How does a small helical protein hold a surface that offers acidic, basic and greasy side chains all within reach of one another? Each binder residue has to meet the right neighbor: a charge needs its opposite, and a nonpolar side chain needs nonpolar company. The target here is a bacterial pentapeptide repeat-containing protein, and the binder is a 68-residue minibinder of three helices. Everything below, structures and outcomes alike, is a structure prediction model's output, not yet tested by any experiment.

Target sequence: MPSPRALTKDEVVDMVRRGESLDGADLRGTDLSGIDLAGRSLRHAKLGEALLVRANLSGTDLSGASLWHADLKYADLSGANLEDADLDFCDLEGVTLKGARIRKTTFPLRRVAMSDVMASVQTGRRLTVNEDDGDEEDPI
Starting binder sequence: MSVEEELKELSKEIKKIIKDPELLKEAIEFVKKVLEKAEESKKKEPKEPTESNKEFAKKQFLLWYKFQ

Predicted complex (target, then binder):
């Protein structure tokens, strides 16, 4: 009886080639660095601790996905749908978010400035990860 | 402080900002989700002691609100 396992990079590539959906896919801990998933659907995917360094995720539907602790350094999330996605504890250094949908997205705001996220969504400016974030603009 | 207590405190602040009942419901549901996930994360990543879950959730709410 096989235990559930995260898909390998080769399995993901094969699924993409076959036009198969990656919605709900278990990709936890999978090394997907450099992968091209542009425009694909990964709604509710489990990407916790995945390596997505320099991945092309432009236009990807990641709504509801969990990317908790994922390494996204220099990934392209331009135009991605991140609604309800959880990016807490992600490494977002160098990520661009131009035109991404971030409604109800949880960002690692302990280390990424809120203003940087807003600027990246508007302009594509690459994010910078900071140790101490003092960018509280408005008290509630 | 429990998630319920933090949610109650944040909800009072959010109600001062948002008057539309549907948007208010959505904001409170979002903040509750953030608080619940942050509480689960404490067991795994306790090394961030200077910011409470409430302050983290407040930041997430403010970012969400700026895009409304």
């Amino acid at each position: 009886m096989p235990s559930p396992r995260a898909l390998t990079k080769d399995e993901v590539v094969d699924m993409v080639r076959r036009g198969e959906s990656l919605d709900g896919a278990d990709l936890r801990g999978t090394d997907l660095s450099g992968i091209d998933l542009a425009g694909r659907s990964l709604r509710h995917a489990k990407l916790g601790e995945a390596l997505l360094v320099r991945a092309n995720l432009s236009g990807t539907d990641l709504s509801g996905a969990s990317l908790w602790h994922a390494d996204l350094k220099y990934a392209d999330l331009s135009g991605a749908n991140l609604e309800d996605a959880d990016l807490d504890f992600c490494d977002l250094e160098g990520v661009t978010l131009k035109g991404a949908r971030i409604r109800k997205t949880t960002f690692p705001l302990r280390r990424v400035a809120m203003s940087d996220v807003m600027a990246s969504v508007q302009t594509g400016r690459r994010l910078t990860v900071n140790e101490d974030d003092g960018d509280e603009e408005d008290p509630i | 402080m429990s998630v319920e207590e933090e949610l109650k405190e944040l909800s009072k602040e959010i109600k001062k900002i948002i008057k539309d009942p549907e948007l208010l419901k959505e904001a409170i549901e979002f903040v509750k989700k953030v608080l619940e996930k942050a509480e689960e994360s404490k067991k795994k990543e306790p090394k961030e002691p200077t910011e409470s879950n409430k302050e983290f959730a407040k930041k997430q709410f403010l970012l969400w609100y700026k895009f409304q």

In the starting model, binder helix 2 sets K33 and K37 against the target's acidic D84 and D86, and E26 against its basic R103. Binder helix 3 lays L63 and F67 over a nonpolar patch that includes the target's I102, M114, V117 and M118, while F56 sits by the target's D88, T106 and R110. Each trial below changes the current lead, which at first is this starting design.

Trial 1. Does the triple substitution E45A, F61D and F67Y leave binding unchanged?
Prediction: No, binding goes down, and by a large margin; the current lead stays. In the lead, E45, in the loop after helix 2, hydrogen-bonds to the target's H69 and touches F89. F61 meets the target's I140, and F67 covers I102, M118 and V121. The model finds no reliable placement for the variant, so there are no new contacts to read. F61D probably hurts by putting a charge beside a nonpolar residue, but the three changes can't be separated.

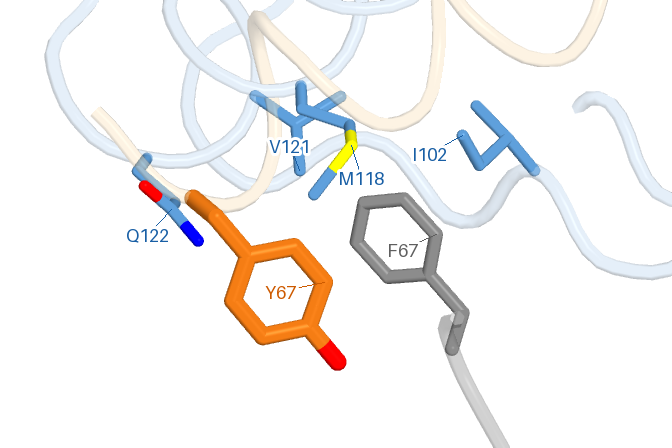
Close-up of F67Y laid onto the earlier design's pose, with the old side chain gray, the new one orange, and the target's I102, M118, V121 and Q122 blue. Each close-up shows one of several predicted models, with close polar atoms joined by dashes; a bond that most other predictions lack is treated as absent in the text.

Trial 2. Does L63I improve binding, or is it a liability?
Prediction: Neither; it's neutral, and the current lead stays. On helix 3, L63 touches the target's F107, L109, M114, V117 and M118, and I63 touches the same five. Binder S41 loses its contacts with the target's W68, at no visible cost. The likely reason is that leucine and isoleucine are equally nonpolar and similar in size.

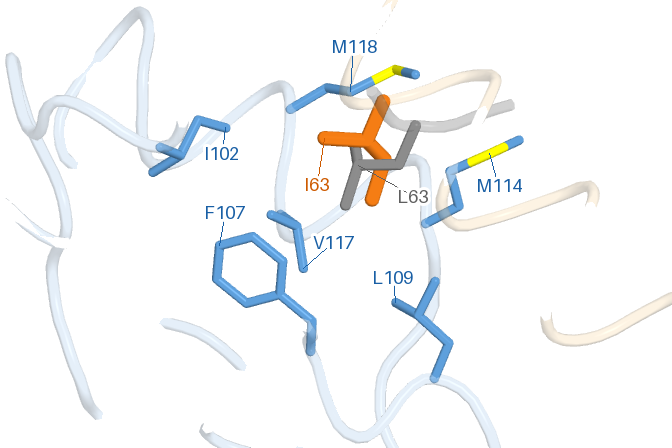
Close-up of L63I with the target's I102, F107, L109, M114, V117 and M118.

Trial 3. Say we engineer E13Q, V34I and K58R into the binder. Gain, loss, or no real change in binding?
Prediction: No real change; the current lead stays. Q13 on helix 1 keeps E13's contact with the target's I140. I34 on helix 2 rests more firmly on T106 than V34 did. R58 on helix 3 stays on I140 and adds a hydrogen bond to its backbone. All three are conservative swaps, which probably explains the small effect, though opposing effects could also cancel.

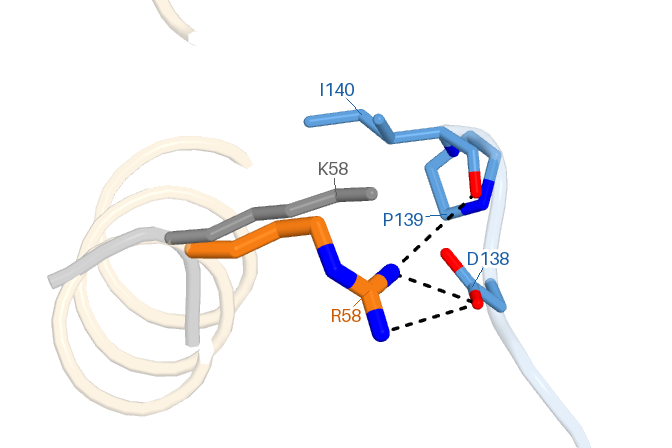
Close-up of K58R with the target's D138, P139 and I140.

Trial 4. In which direction does F67L push binding?
Prediction: Nowhere; it stays put, and so does the current lead. F67, near the end of helix 3, touches the target's I102, M118 and V121. L67 keeps the first two and gives up V121. Leucine is smaller but still nonpolar, which is probably enough for this patch.

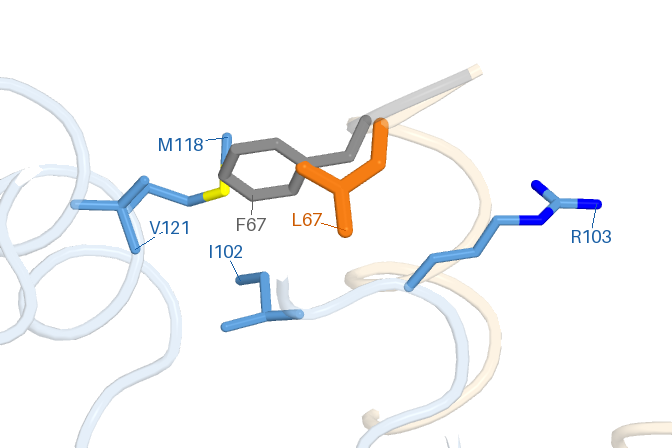
Close-up of F67L with the target's I102, R103, M118 and V121.

Trial 5. Could E13F, E26T and K44G together weaken the interaction with the target?
Prediction: Yes, they likely weaken it severely; the current lead stays. Before the change, E13 touches the target's I140, E26 forms a salt bridge with R103, and K44, at the end of helix 2, lies against W68. Afterward the model cannot place the binder with confidence. Threonine carries no charge to pair with R103, a plausible part of the loss, but the trial doesn't isolate it.

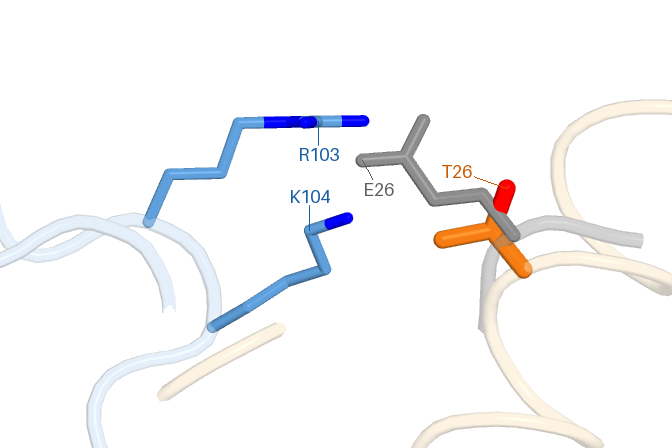
Close-up of E26T with the target's R103 and K104.

Trial 6. Does the combination of E26D, F56Q and F67L leave binding unchanged?
Prediction: No, binding goes down, plainly though not drastically; the current lead stays. E26 pairs with the target's R103, and F56, at the start of helix 3, touches D88, T106 and R110. The variant has no trustworthy pose. Since F67L alone was neutral in this same lead, suspicion falls on E26D, F56Q or both. Aspartate keeps the charge on a shorter side chain, while glutamine swaps an aromatic ring for a polar group.

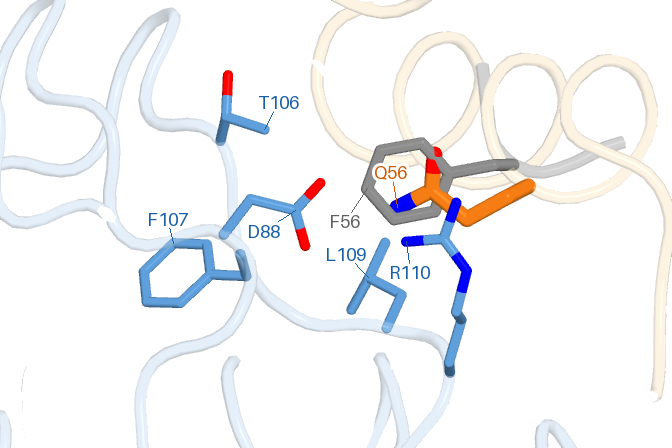
Close-up of F56Q with the target's D88, T106, F107, L109 and R110.

Trial 7. Does W64F improve binding, or is it a liability?
Prediction: It improves binding, by a large margin, and the variant becomes the current lead. On helix 3, W64 touches only the target's K104; F64 touches both R103 and K104. Nearby, binder F30 gains T105, while S41 loses W68 and L62 loses I140. Phenylalanine is smaller than tryptophan yet still aromatic, which may suit these two basic residues better. Even so, such modest changes in contact don't fully account for so large a gain.

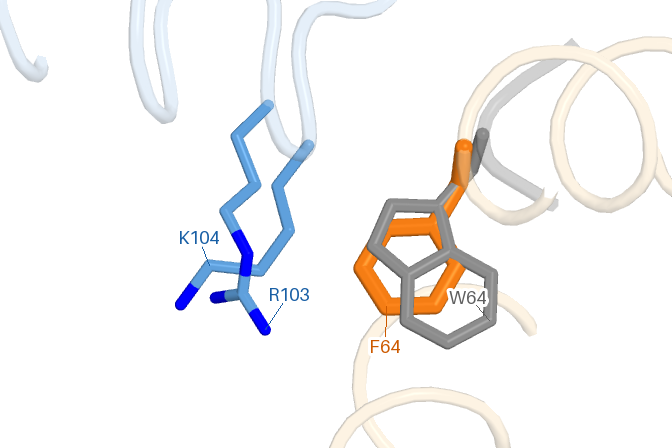
Close-up of W64F with the target's R103 and K104.

Trial 8. Say we engineer A38I, K59I and Q60A into the binder. Gain, loss, or no real change in binding?
Prediction: Loss, and a large one; the current lead stays. A38 on helix 2 has only a marginal contact with the target's R110. On helix 3, K59 touches L109 and hydrogen-bonds to its backbone, and Q60 touches T106 and L109 and hydrogen-bonds to the backbone of F107. The new pose is unreliable. Neither isoleucine nor alanine has a side chain that can hydrogen-bond, so losing those two bonds is a likely factor.

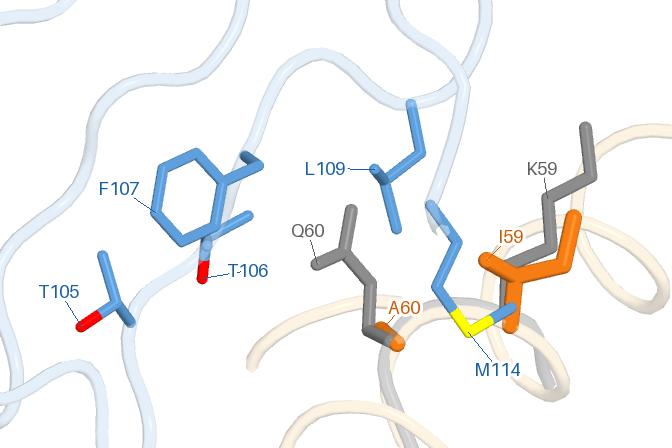
Close-up of K59I and Q60A laid onto the earlier design's pose, with the target's T105, T106, F107, L109 and M114.

Trial 9. In which direction do L23H and E45P push binding?
Prediction: Downward, a long way; the current lead stays. L23, early in helix 2, only grazes the target's R103, whereas E45 hydrogen-bonds to H69. No dependable pose emerges for the pair. Proline's side chain cannot replace glutamate's hydrogen bond, which may matter here, but L23H could share the blame.

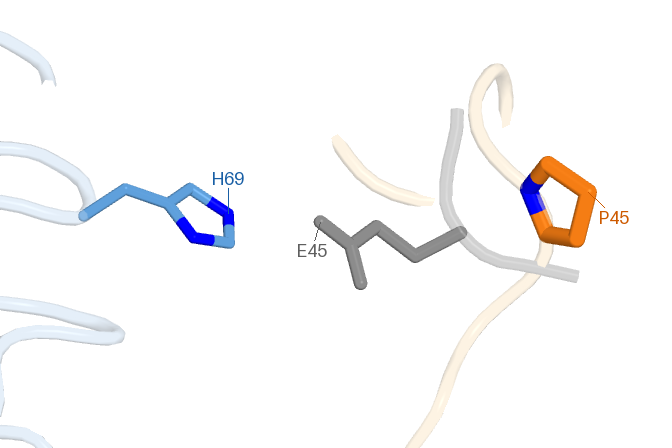
Close-up of E45P with the target's H69.

Trial 10. Could E45Q and N53Q weaken the interaction with the target?
Prediction: Yes, they likely weaken it greatly; the current lead stays. This time the contacts can be read. Q45 loses the hydrogen bond to the target's H69 and only skims F89 and R110. Residue 53, at the start of helix 3, has a slight contact with R110 before and after. Elsewhere, binder E51 comes away from R110, and K59 loses its bond to the backbone of L109. Removing the negative charge at 45 may loosen this end, though N53Q isn't ruled out.

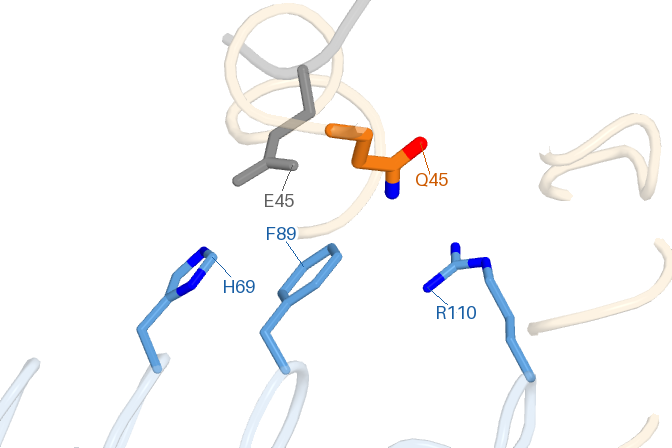
Close-up of E45Q with the target's H69, F89 and R110.

Trial 11. Does pairing K44F with L63Y leave binding unchanged?
Prediction: No, binding goes down sharply; the current lead stays. K44 lies against the target's W68, and L63 fills the patch formed by I102, F107, M114, V117 and M118. The variant's placement is too uncertain to interpret. Tyrosine is bulkier than leucine and carries a polar hydroxyl, a likely poor match for that patch, but K44F changes at the same time.

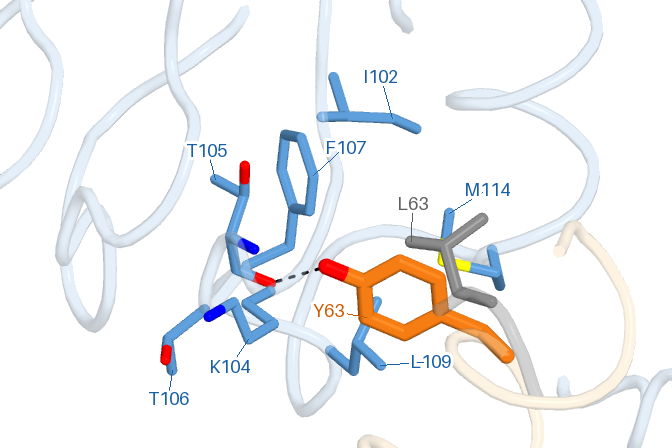
Close-up of L63Y with the target's I102, K104, T105, T106, F107, L109 and M114.

Trial 12. Does the trio E26L, S41T and F56Y improve binding, or is it a liability?
Prediction: It's a liability, and a large one; the current lead stays. Y56 gains hydrogen bonds to the target's D88 and to the backbone of F107 but loses T106. T41 keeps F89 and adds W68. E26, however, had salt bridges with R103 and K104, and L26 merely brushes R103. Losing that negative charge is the likeliest cause, since new contacts at the other two positions don't rescue the design.

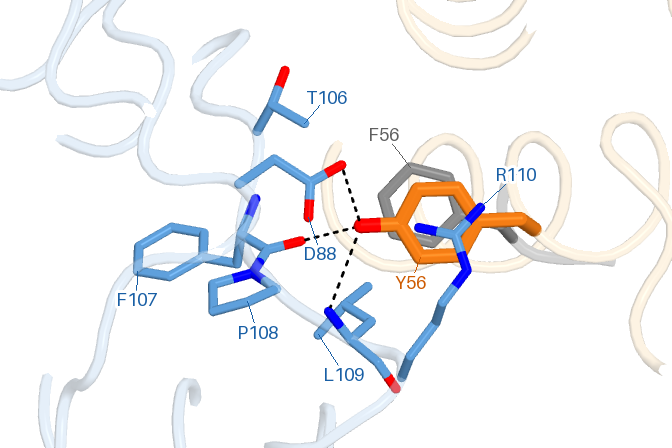
Close-up of F56Y with the target's D88, T106, F107, P108, L109 and R110.

Trial 13. Say we engineer K47H, Q60L and L63I into the binder. Gain, loss, or no real change in binding?
Prediction: Loss, again large; the current lead stays. K47, in the loop, has no lasting contact with the target. Q60 hydrogen-bonds to the backbone of F107, and L63 sits in the nonpolar patch. The variant yields no reliable pose. L63I was neutral in the starting design, so Q60L, which cannot keep that hydrogen bond, is the more likely culprit, though the lead has changed since then.

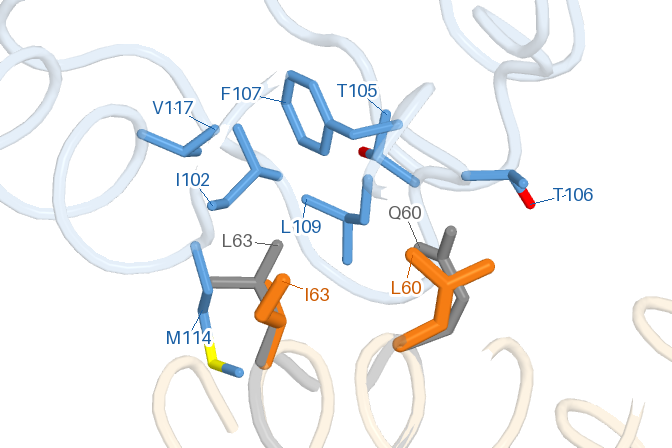
Close-up of L63I and Q60L laid onto the earlier design's pose, with the target's I102, T105, T106, F107, L109, M114 and V117.

Trial 14. In which direction do E26R and F67A push binding?
Prediction: Downward, by a large margin; the current lead stays. E26's salt bridges with the target's R103 and K104 vanish, and R26 finds no stable partner. A67 keeps I102 but loses M118 and V121. Placing a positive charge near two others should cause repulsion, a probable reason for the drop, with the smaller side chain at 67 perhaps adding to it.

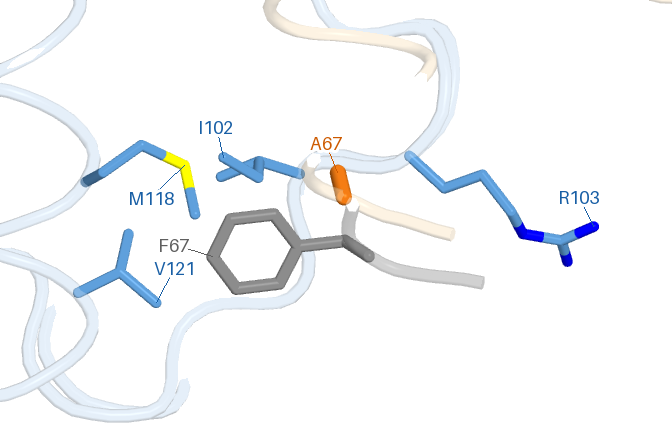
Close-up of F67A with the target's I102, R103, M118 and V121.

Trial 15. Could F30Q, S41F and F56I weaken the interaction with the target?
Prediction: Yes, they likely weaken it heavily; the current lead stays. Q30, on helix 2, still touches the target's K104 and gains a hydrogen bond to the backbone of T105. F41 stays on F89. I56 holds only R110, where F56 also reached D88, T106 and L109. Isoleucine is smaller than phenylalanine and has no ring, which may explain the lost contacts, but no single substitution can be blamed.

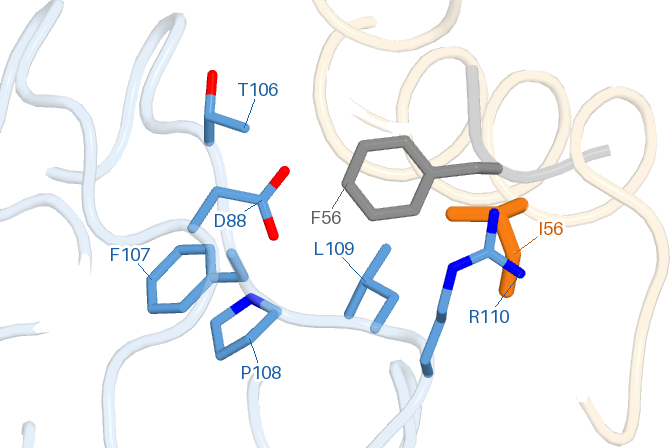
Close-up of F56I with the target's D88, T106, F107, P108, L109 and R110.

Trial 16. Does V34I plus L63N leave binding unchanged?
Prediction: No, binding goes far down; the current lead stays. V34 makes only a faint contact with the target's T106, while L63 touches I102, F107, M114, V117 and M118. The model offers no confident placement. V34I was part of a neutral trio earlier, so L63N, a polar group facing a nonpolar patch, is the likelier cause.

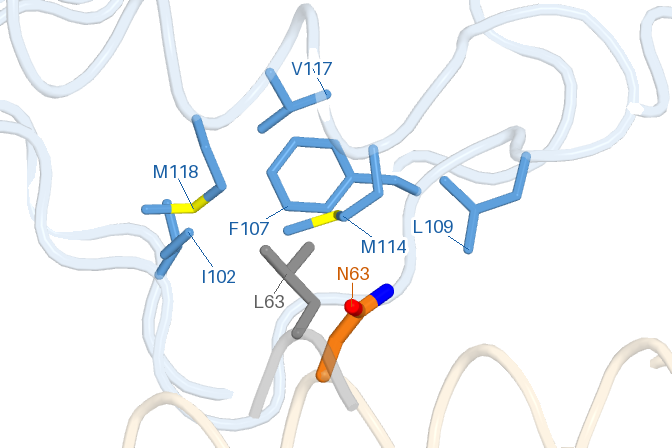
Close-up of L63N with the target's I102, F107, L109, M114, V117 and M118.

Trial 17. Do K44R, T50K and Q60N improve binding, or are they a liability?
Prediction: They improve binding, clearly, and the variant becomes the current lead. R44 stays on the target's W68 and adds a salt bridge with E49. K50, in the loop, reaches D133, where T50 had no partner. N60 keeps all of Q60's contacts, including the hydrogen bond to the backbone of F107. Binder K37 loses its salt bridge with D86. Positive side chains near acidic residues plausibly drive the gain, but the trial doesn't divide the credit.

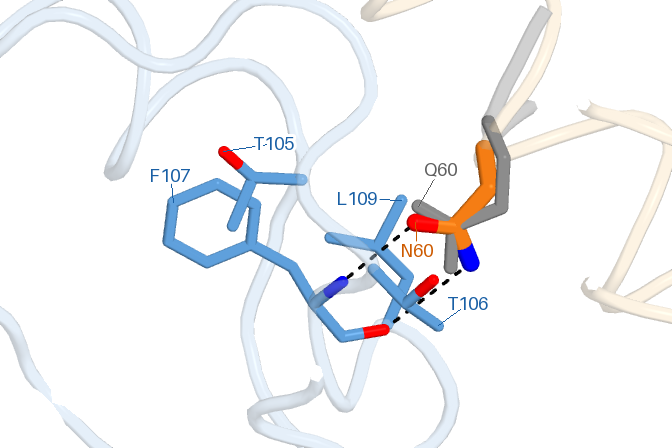
Close-up of Q60N with the target's T105, T106, F107 and L109.

Trial 18. Say we engineer V34W, K37A and L63F into the binder. Gain, loss, or no real change in binding?
Prediction: Loss, and a large one; the current lead stays. V34 rests on the target's T106, K37 lies just within reach of D86, and L63 touches I102, F107, L109, M114, V117 and M118. The model can't settle on a pose for the variant. Tryptophan and phenylalanine are both bulkier than the residues they replace, so crowding is a reasonable guess, though K37A also removes a positive charge.

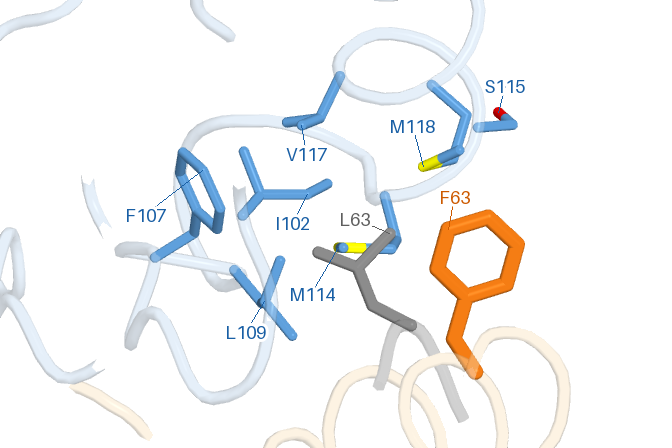
Close-up of L63F with the target's I102, F107, L109, M114, S115, V117 and M118.

Trial 19. In which direction do F67N and Q68E push binding?
Prediction: Upward, plainly, and the variant becomes the current lead. N67 keeps the target's I102 but gives up M118 and V121. Next to it, just past helix 3, Q68's hydrogen bond to R103 becomes a salt bridge from E68. The added opposite charge probably outweighs the lost nonpolar contact, although the two substitutions were never tried apart.

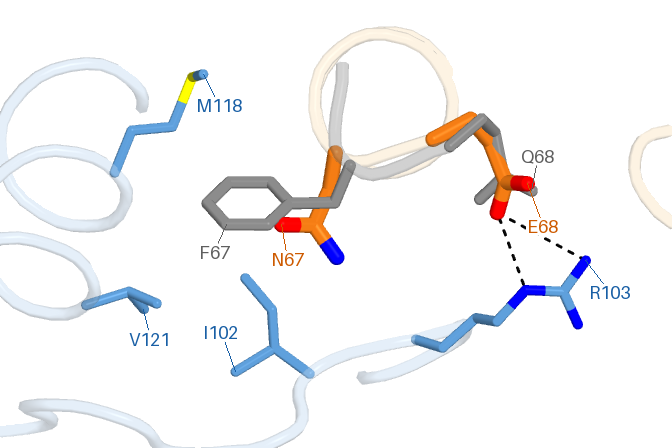
Close-up of F67N and Q68E with the target's I102, R103, M118 and V121.

The overall best is this last lead, carrying W64F, K44R, T50K, Q60N, F67N and Q68E, with predicted binding far better than the starting design's.

Final binder sequence: MSVEEELKELSKEIKKIIKDPELLKEAIEFVKKVLEKAEESKKREPKEPKESNKEFAKKNFLLFYKNE

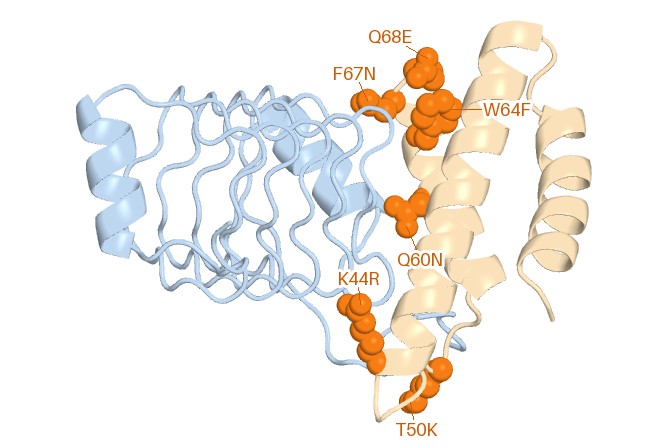
The whole final complex, with the target pale blue, the binder pale orange, and the side chains that differ from the start shown as orange spheres.

What does this target want from a binder? The predictions favor negative charge facing its R103 and K104: glutamate at 26, where threonine, aspartate, leucine and arginine all appeared in losing trials, and glutamate at 68. They favor positive charge near its acidic residues, with R44 by E49, K50 by D133 and K37 by D86.

Position 63 calls for a mid-sized nonpolar side chain. Isoleucine alone matched leucine, while tyrosine, asparagine and phenylalanine appeared only in losing combinations. Position 64 gives the cleanest lesson, because it was changed alone: phenylalanine is favored over tryptophan. At 56, phenylalanine looks worth keeping, since glutamine, tyrosine and isoleucine all came with losses.

Position 60 seems to want an amide that can hydrogen-bond to the backbone of the target's F107, and K59 and E45 are best left alone. Position 67 is more forgiving: leucine was neutral, and asparagine was part of a gain. The substitutions tried at 13 and 58, near the target's I140, also cost nothing when made together with V34I.

What to avoid is uncharged or positive side chains at 26, and polar or bulky ones at 63. Most of these lessons come from substitutions made together, so they are leads to test one at a time.